Biochemist: What surface of the target does the binder cover?

Structural biologist: Mostly one helical face of a response regulator receiver domain from Alphaproteobacteria, where a tyrosine and two leucines lie among glutamates. The structures and their effects on binding are computed rather than measured, and may be mistaken.

Biochemist: Here is the target: MIDSVNRRTLRVLVVEDEYLIALEMEALLEELGCEVIGPAPSVKKALALLDLERPGFAILDVNLGNERSTPVAQALVEMNVPYVVATGYEAKHLPETVLRDAPRLRKPLTIHQLRRVLADPERG

And the starting binder, our first template: SEDAVMAIVSNAFDRFLDEEFADPDVDLDAVEARLKLYIRLARRELRRIFAGSSRRIRRKVMRTLRAIKRKNEARLAAEIRRRARQ

The two are predicted to dock like this:
């Protein structure tokens, strides 16, 4: 039963190919009261999940092994789903506008970073 | 299969330490803390994944995780000793 009548559980898509990092992100989001869609380790898996359901928010690693998460970001824009990109220090040059212009979080992600972006995920 | 899942887990820990040890300036106390965290998270996830499995499979999975834990703890201890000699 819902403990707060007017609250909705935020469903967050996580796109991250490193297994342990994905588990850590899942644990942090669960601590914040979110429900995790995925984690998806690839563009193909992430797009398949988006075909099944619309998340309320998404966190995308820029690089997923040998591919970039650009197609996932493009799909999220088309679905009007807010998202952030998680980057390491090496992601200075992002030629893709959907990744470059998105809000960025530096890895490793912390609960404080996540709380901040989830509390104000862009008014819209 | 449980063997396929445990291979994924084992490879993930190998990659974690490989990447951390590639940085000569890495804080090995922080690596140790993250290793402990990741073992805890992996244990929880494996219990969830195999909750509906036979007792034999669940025991095998936990034994394999303990082996992964011991291997990676030994790798970290060896790296700490190696850097102490520099």
């Amino acid at each position: 039963m819902i403990d707060s009548v007017n609250r909705r559980t935020l469903r967050v898509l996580v796109v991250e190919d490193e297994y342990l990092i994905a588990l850590e992100m899942e644990a942090l989001l669960e601590e914040l009261g979110c429900e995790v869609i995925g984690p998806a380790p690839s563009v193909k898996k992430a797009l398949a999940l988006l075909d099944l359901e619309r998340p309320g928010f998404a966190i995308l690693d820029v690089n997923l092994g040998n591919e970039r998460s650009t197609p996932v970001a493009q799909a999220l824009v088309e679905m009007n789903v807010p998202y952030v990109v998680a980057t390491g220090y090496e992601a200075k040059h992002l030629p893709e506008t959907v990744l470059r212009d998105a809000p960025r979080l530096r890895k490793p992600l912390t609960i404080h970073q996540l709380r901040r972006v989830l509390a104000d995920p862009e008014r819209g | 299969s449980e063997d396929a899942v445990m291979a994924i887990v084992s490879n993930a820990f190998d990659r974690f330490l490989d990447e951390e040890f590639a940085d000569p300036d890495v804080d090995l106390d922080a690596v140790e803390a993250r290793l402990k965290l990741y073992i805890r998270l992996a244990r929880r996830e494996l219990r969830r994944i195999f909750a509906g499995s036979s007792r034999r499979i669940r025991r095998k999975v936990m034994r394999t995780l303990r082996a992964i834990k011991r291997k990676n703890e030994a790798r970290l201890a060896a790296e700490i000793r190696r850097r102490a000699r520099q």

How do they meet?

Structural biologist: The binder's first helix lays I8, V9, A12 and F13 over target Y19 and L20. Its second sets Y38, L41 and E45 against target L20, L23 and E24, while R34 and R44 form salt bridges to target E24 and E30.

Biochemist: The first trial puts A12→V and E19→N in the binder's first helix. What happens?

Structural biologist: Predicted binding weakens sharply. A12 nestles against target Y19 and L20, where a branched valine may not fit. Asparagine removes a charge near target E18, but the variant cannot be placed reliably, so neither swap can be judged separately.

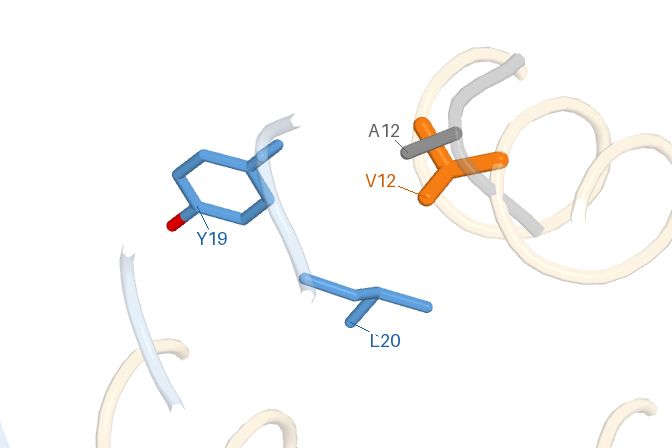
A12→V beside target Y19 and L20, with the old side chain gray, the new one orange and target residues blue. These views use one predicted model apiece and draw its polar contacts as dashes; only those that persist from model to model count as bonds in the text.

Biochemist: What about F13→L with E45→F, one in each helix?

Structural biologist: The modelled interface deteriorates badly. In the template, F13 covers target L20, and E45 rests on target L23 near the like charge of E26. Removing that repulsion sounds helpful, but no dependable pose emerges to explain the loss.

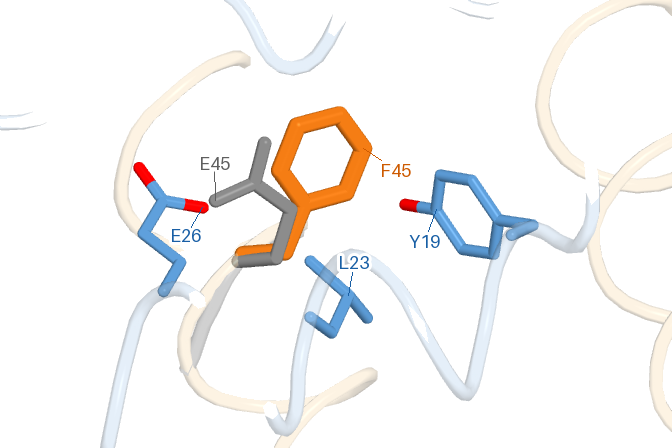
E45→F near target Y19, L23 and E26, with the variant overlaid on the template's pose.

Biochemist: And I8→W, A42→S and E45→R?

Structural biologist: They are predicted to weaken binding. W8 keeps isoleucine's contact with target Y19. In the second helix, where A42 only grazes target L23, serine hydrogen-bonds to Y19, and R45 turns the repulsion with target E26 into a salt bridge. These contacts look favorable and don't account for the outcome.

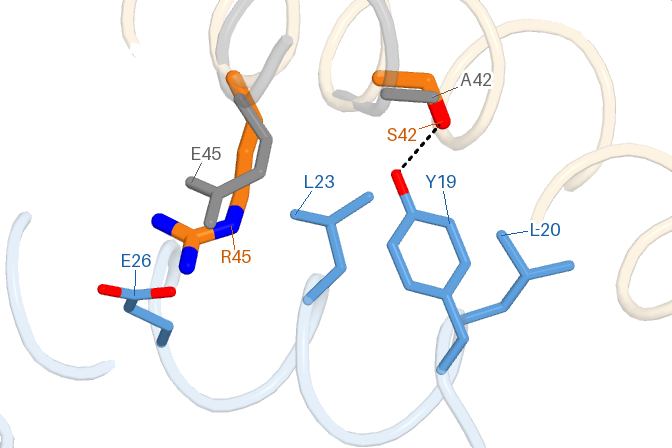
E45→R and A42→S with target Y19, L20, L23 and E26.

Biochemist: Suppose we take I8→D, F16→M and E45→W.

Structural biologist: The modelled interface deteriorates. D8 hydrogen-bonds to target Y19, M16 in the first helix meets target L20 more fully than phenylalanine does, and W45 spans target Y19 and L23. However, binder A12 loses Y19 and R34 loses its bridge to target E24, which may outweigh those gains.

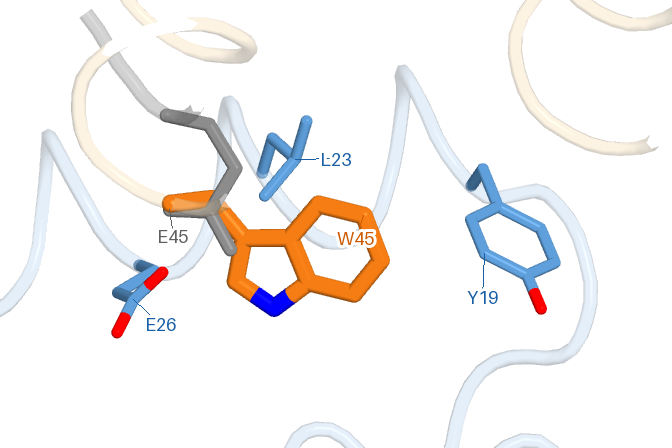
E45→W beside target Y19, L23 and E26.

Biochemist: How does F13→L fare with F16→I?

Structural biologist: Binding is predicted to weaken. L13 still touches target L20, and I16 reaches target E18, L20 and I21. But the binder shifts, bringing its D23 against target Y89 while V9 and A12 leave target Y19. Uncovering that ring may be the cost.

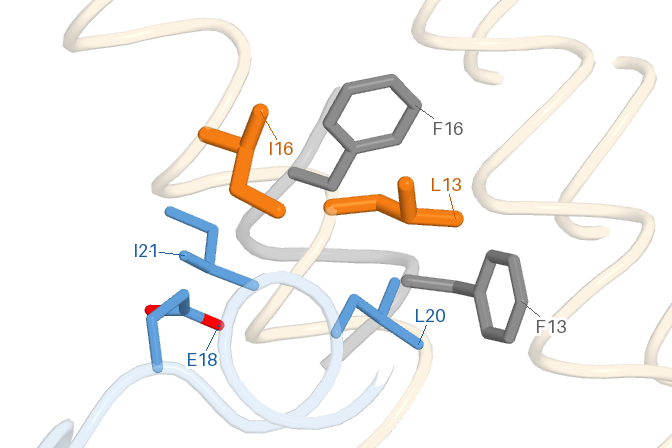
F16→I and F13→L with target E18, L20 and I21.

Biochemist: Staying in the first helix, F13→R and R15→M?

Structural biologist: Expected binding falls steeply, and the binder's placement becomes uncertain. Arginine puts a charge where F13 shields the nonpolar target L20, while methionine removes a positive charge that brushes target E18. Either could be unfavorable.

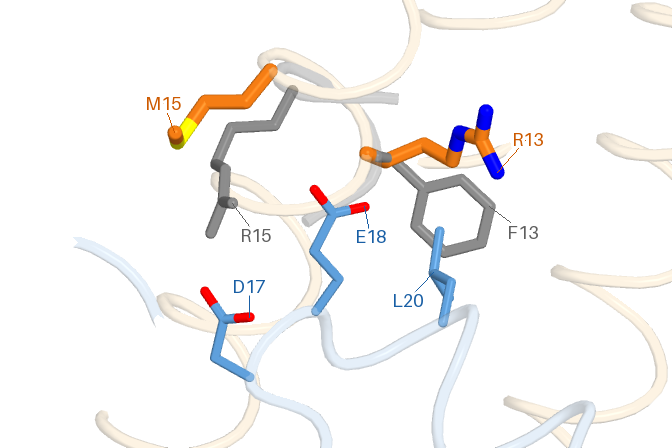
R15→M and F13→R near target D17, E18 and L20, superposed on the template's pose.

Biochemist: What do A12→F and L37→I do?

Structural biologist: They are predicted to weaken binding greatly, leaving no trustworthy pose. L37, in the second helix, only skims target E24. I suspect position 12 more, since a ring needs far more room against target Y19 and L20 than a methyl group does.

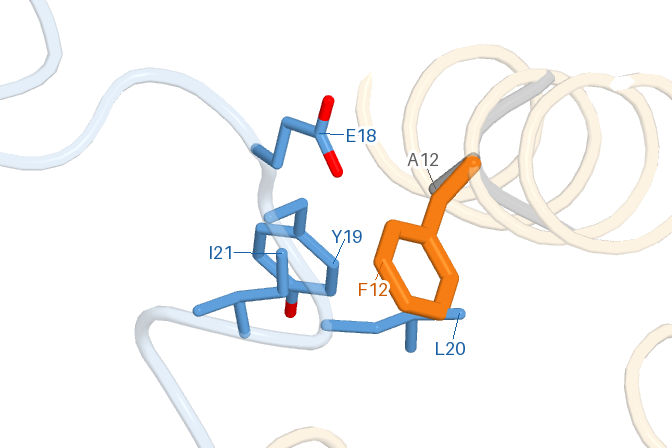
A12→F with target E18, Y19, L20 and I21, overlaid on the template's pose.

Biochemist: Then A12→R, R44→L and E45→W?

Structural biologist: The modelled interface deteriorates severely, with no settled docking. Leucine cannot keep R44's bridge to target E30, tryptophan adds bulk by target L23, and arginine may crowd Y19 and L20. Every larger residue at binder position 12 accompanies a large loss, though always alongside other swaps.

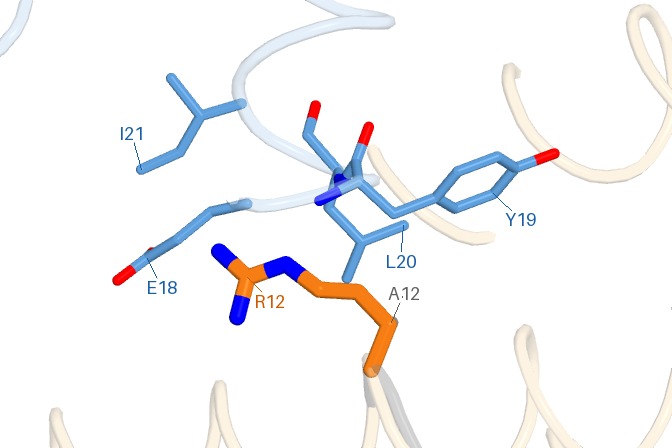
A12→R near target E18, Y19, L20 and I21, shown on the template's pose.

Biochemist: How about F13→L, R34→H and Y38→F?

Structural biologist: Predicted binding is much weaker, and the pose is unresolved. Binder R34 and Y38 both engage target E24, by salt bridge and hydrogen bond respectively. Histidine is shorter and mostly neutral, and phenylalanine lacks the hydroxyl, so E24 plausibly loses both partners.

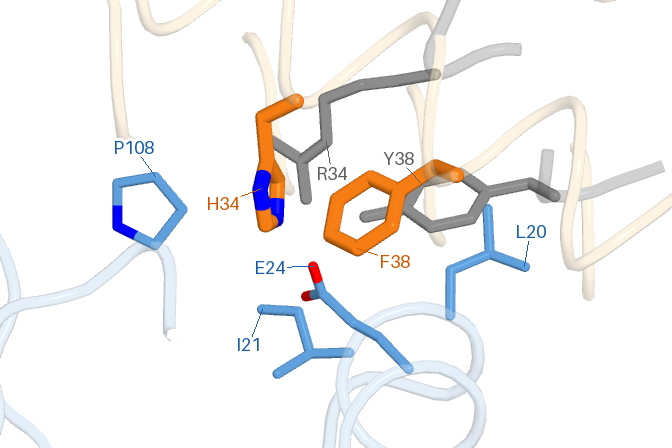
Y38→F and R34→H with target L20, I21, E24 and P108.

Biochemist: And R15→K, L41→K and E45→G?

Structural biologist: A large drop in binding is predicted, without a credible pose. K15 preserves the charge near target E18. However, K41 replaces a leucine lying on target L23 and E24 with a charged residue, and G45 gives up a side chain against L23 and may loosen the second helix.

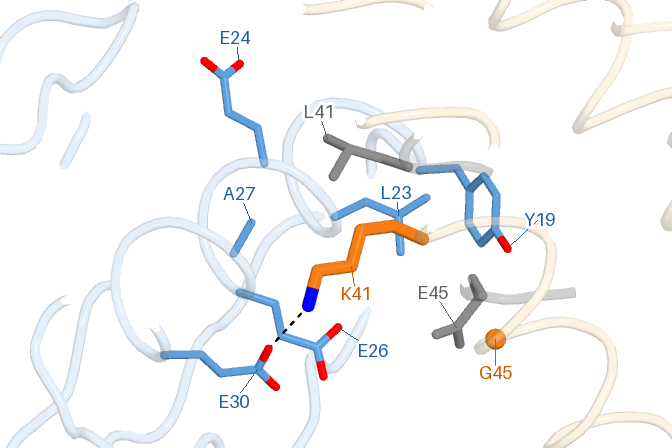
L41→K and E45→G with target Y19, L23, E24, E26, A27 and E30.

Biochemist: What if it is just F13→L and Y38→F?

Structural biologist: The modelled interface again deteriorates sharply, with no reliable placement. Keeping binder R34 is therefore not enough. Less cover for target L20, the missing hydrogen bond to target E24, or both could be responsible.

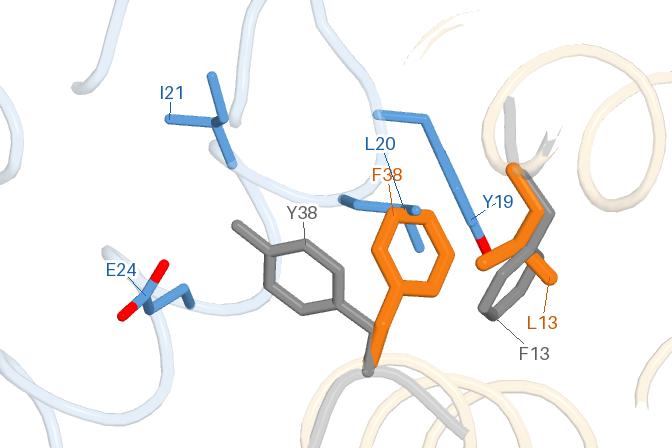
Y38→F and F13→L near target Y19, L20, I21 and E24, laid over the template's pose.

Biochemist: What comes of I8→V and E19→M in the first helix?

Structural biologist: They are predicted to strengthen binding, and this becomes the template. The smaller V8 still meets target Y19. M19 makes no lasting contact, but it removes the binder's negative charge near target E18. That relief may help, although it is not sufficient: E19→N also removes the charge, and loses when paired with A12→V.

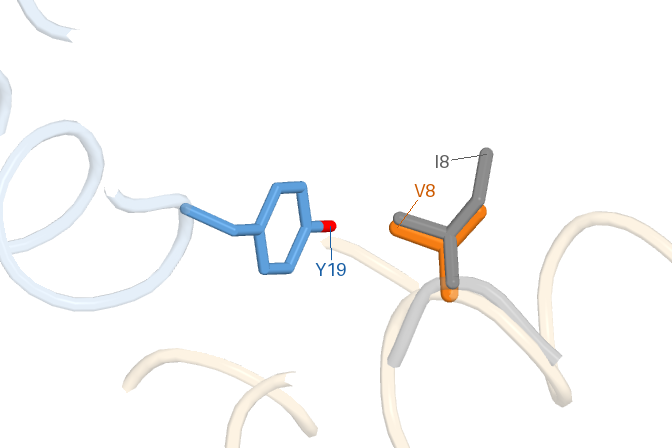
I8→V beside target Y19.

Biochemist: On that template, E20→A, A42→V and E45→D?

Structural biologist: The modelled interface improves, so all three carry forward. Binder position 20, in the first helix, has no steady contact either way. V42 reaches target Y19, where alanine only grazes L23. The shorter D45 keeps target L23, lies against Y19 and hydrogen-bonds to it, and no longer crowds E26, which now pairs with binder R48. Better enclosure of the tyrosine and better charge pairing may both contribute.

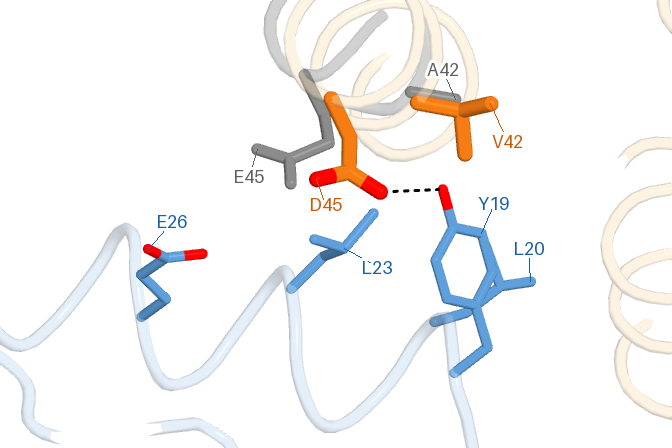
E45→D and A42→V with target Y19, L20, L23 and E26.

Biochemist: Now R15→I, D45→E and R48→Y?

Structural biologist: Expected binding weakens. In this template R15 bridges to target E18 and R48 to target E26, and the uncharged replacements lose both links. E45 keeps target L23 but lets go of Y19, as does binder V42. A new contact between binder R34 and target P108 apparently cannot compensate.

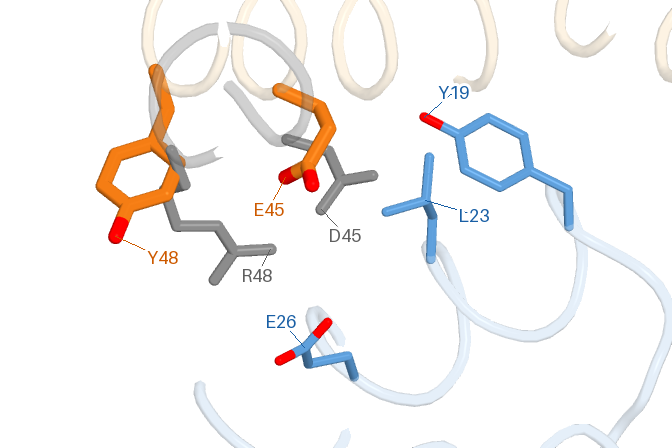
D45→E and R48→Y with target Y19, L23 and E26.

Biochemist: What about V8→H, R15→K and Y38→R?

Structural biologist: Predicted binding is essentially unchanged, and the template stays. H8 touches target Y19, which V8 no longer steadily does in this template, while binder A12 loses it. K15 keeps the bridge to target E18. R38 lies on target L20 and E24, trading tyrosine's hydrogen bond for a salt bridge, so a polar partner for E24 may matter more than a ring.

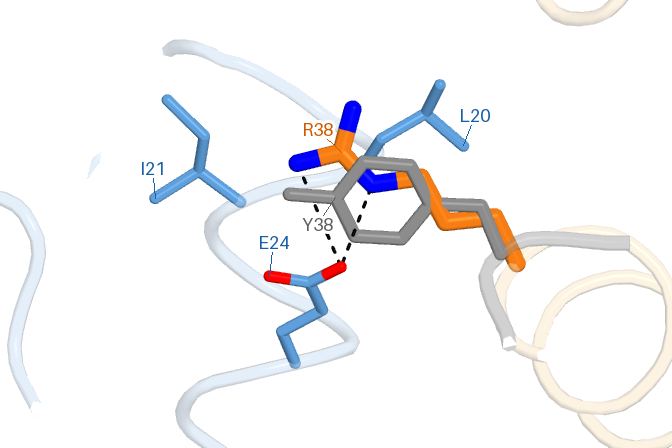
Y38→R beside target L20, I21 and E24.

Biochemist: And R15→P with L41→H?

Structural biologist: The modelled interface deteriorates greatly. Proline loses the bridge to target E18 and may distort the first helix. H41 touches target L23, E24 and A27 just as leucine does, but its polar ring may suit that partly greasy patch less well.

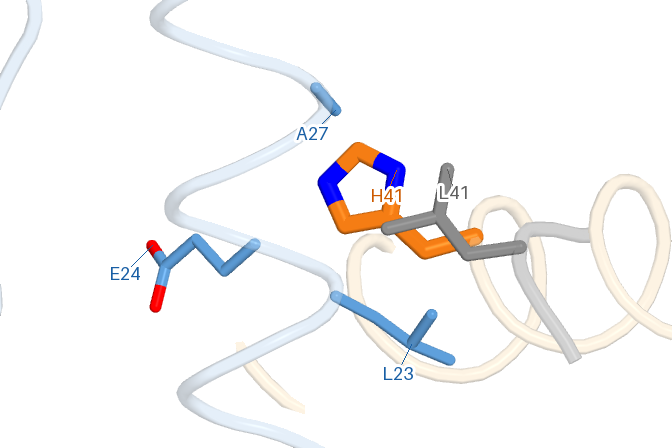
L41→H against target L23, E24 and A27.

Biochemist: How do V8→L, V9→A and V42→I turn out?

Structural biologist: They are predicted to weaken binding. L8 only brushes target Y19, A9 keeps valine's contact with it, and I42 adds target L23 to its Y19 contact. Alanine may cover the ring less fully, but the contacts offer no clear explanation.

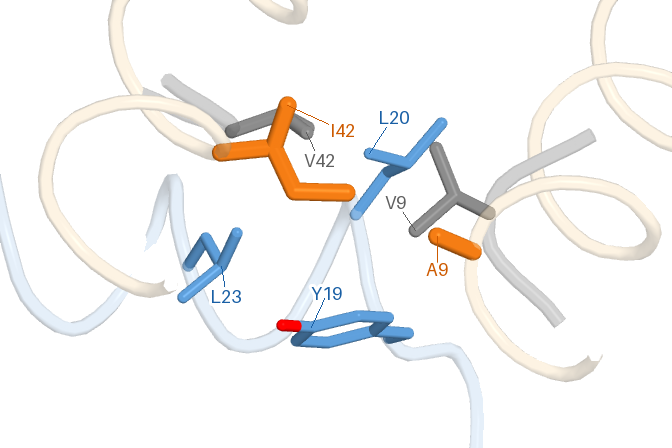
V42→I and V9→A with target Y19, L20 and L23.

Biochemist: Which design is best overall?

Structural biologist: The one carrying I8→V, E19→M, E20→A, A42→V and E45→D. Its modelled interface is far better than the starting one, and its pose is predicted with confidence.

Its sequence is: SEDAVMAVVSNAFDRFLDMAFADPDVDLDAVEARLKLYIRLVRRDLRRIFAGSSRRIRRKVMRTLRAIKRKNEARLAAEIRRRARQ

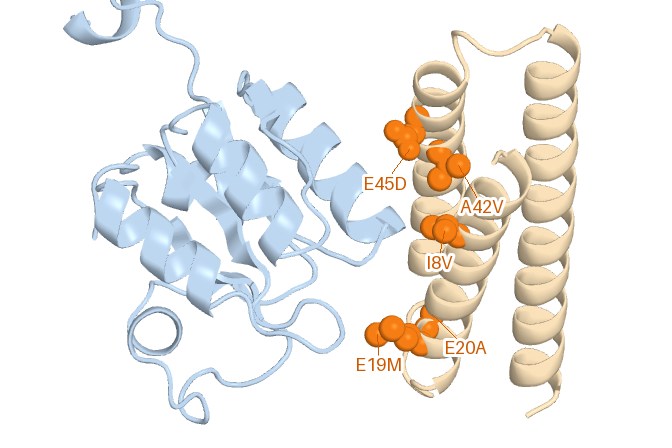
The final complex, with the target pale blue, the binder pale orange and side chains that differ from the start as orange spheres.

Biochemist: So what does this target want from a binder?

Structural biologist: The predictions favor compact side chains around target Y19: binder V9, A12 and V42, with D45 supplying a hydrogen bond. They favor nonpolar cover for target L20 and L23 from F13 and L41, and a residue at 38, tyrosine or perhaps arginine, that both lies on L20 and bonds to E24. Around that center, binder R15, R34, R44 and R48 pair with target E18, E24, E30 and E26, respectively.

They disfavor enlarging binder position 12, replacing F13, putting polar residues at 41 or proline at 15, removing the glutamates' partners, and leaving binder glutamates at 19 and 45 near the target's own. Because the swaps come in groups, each of these single-position preferences remains an inference.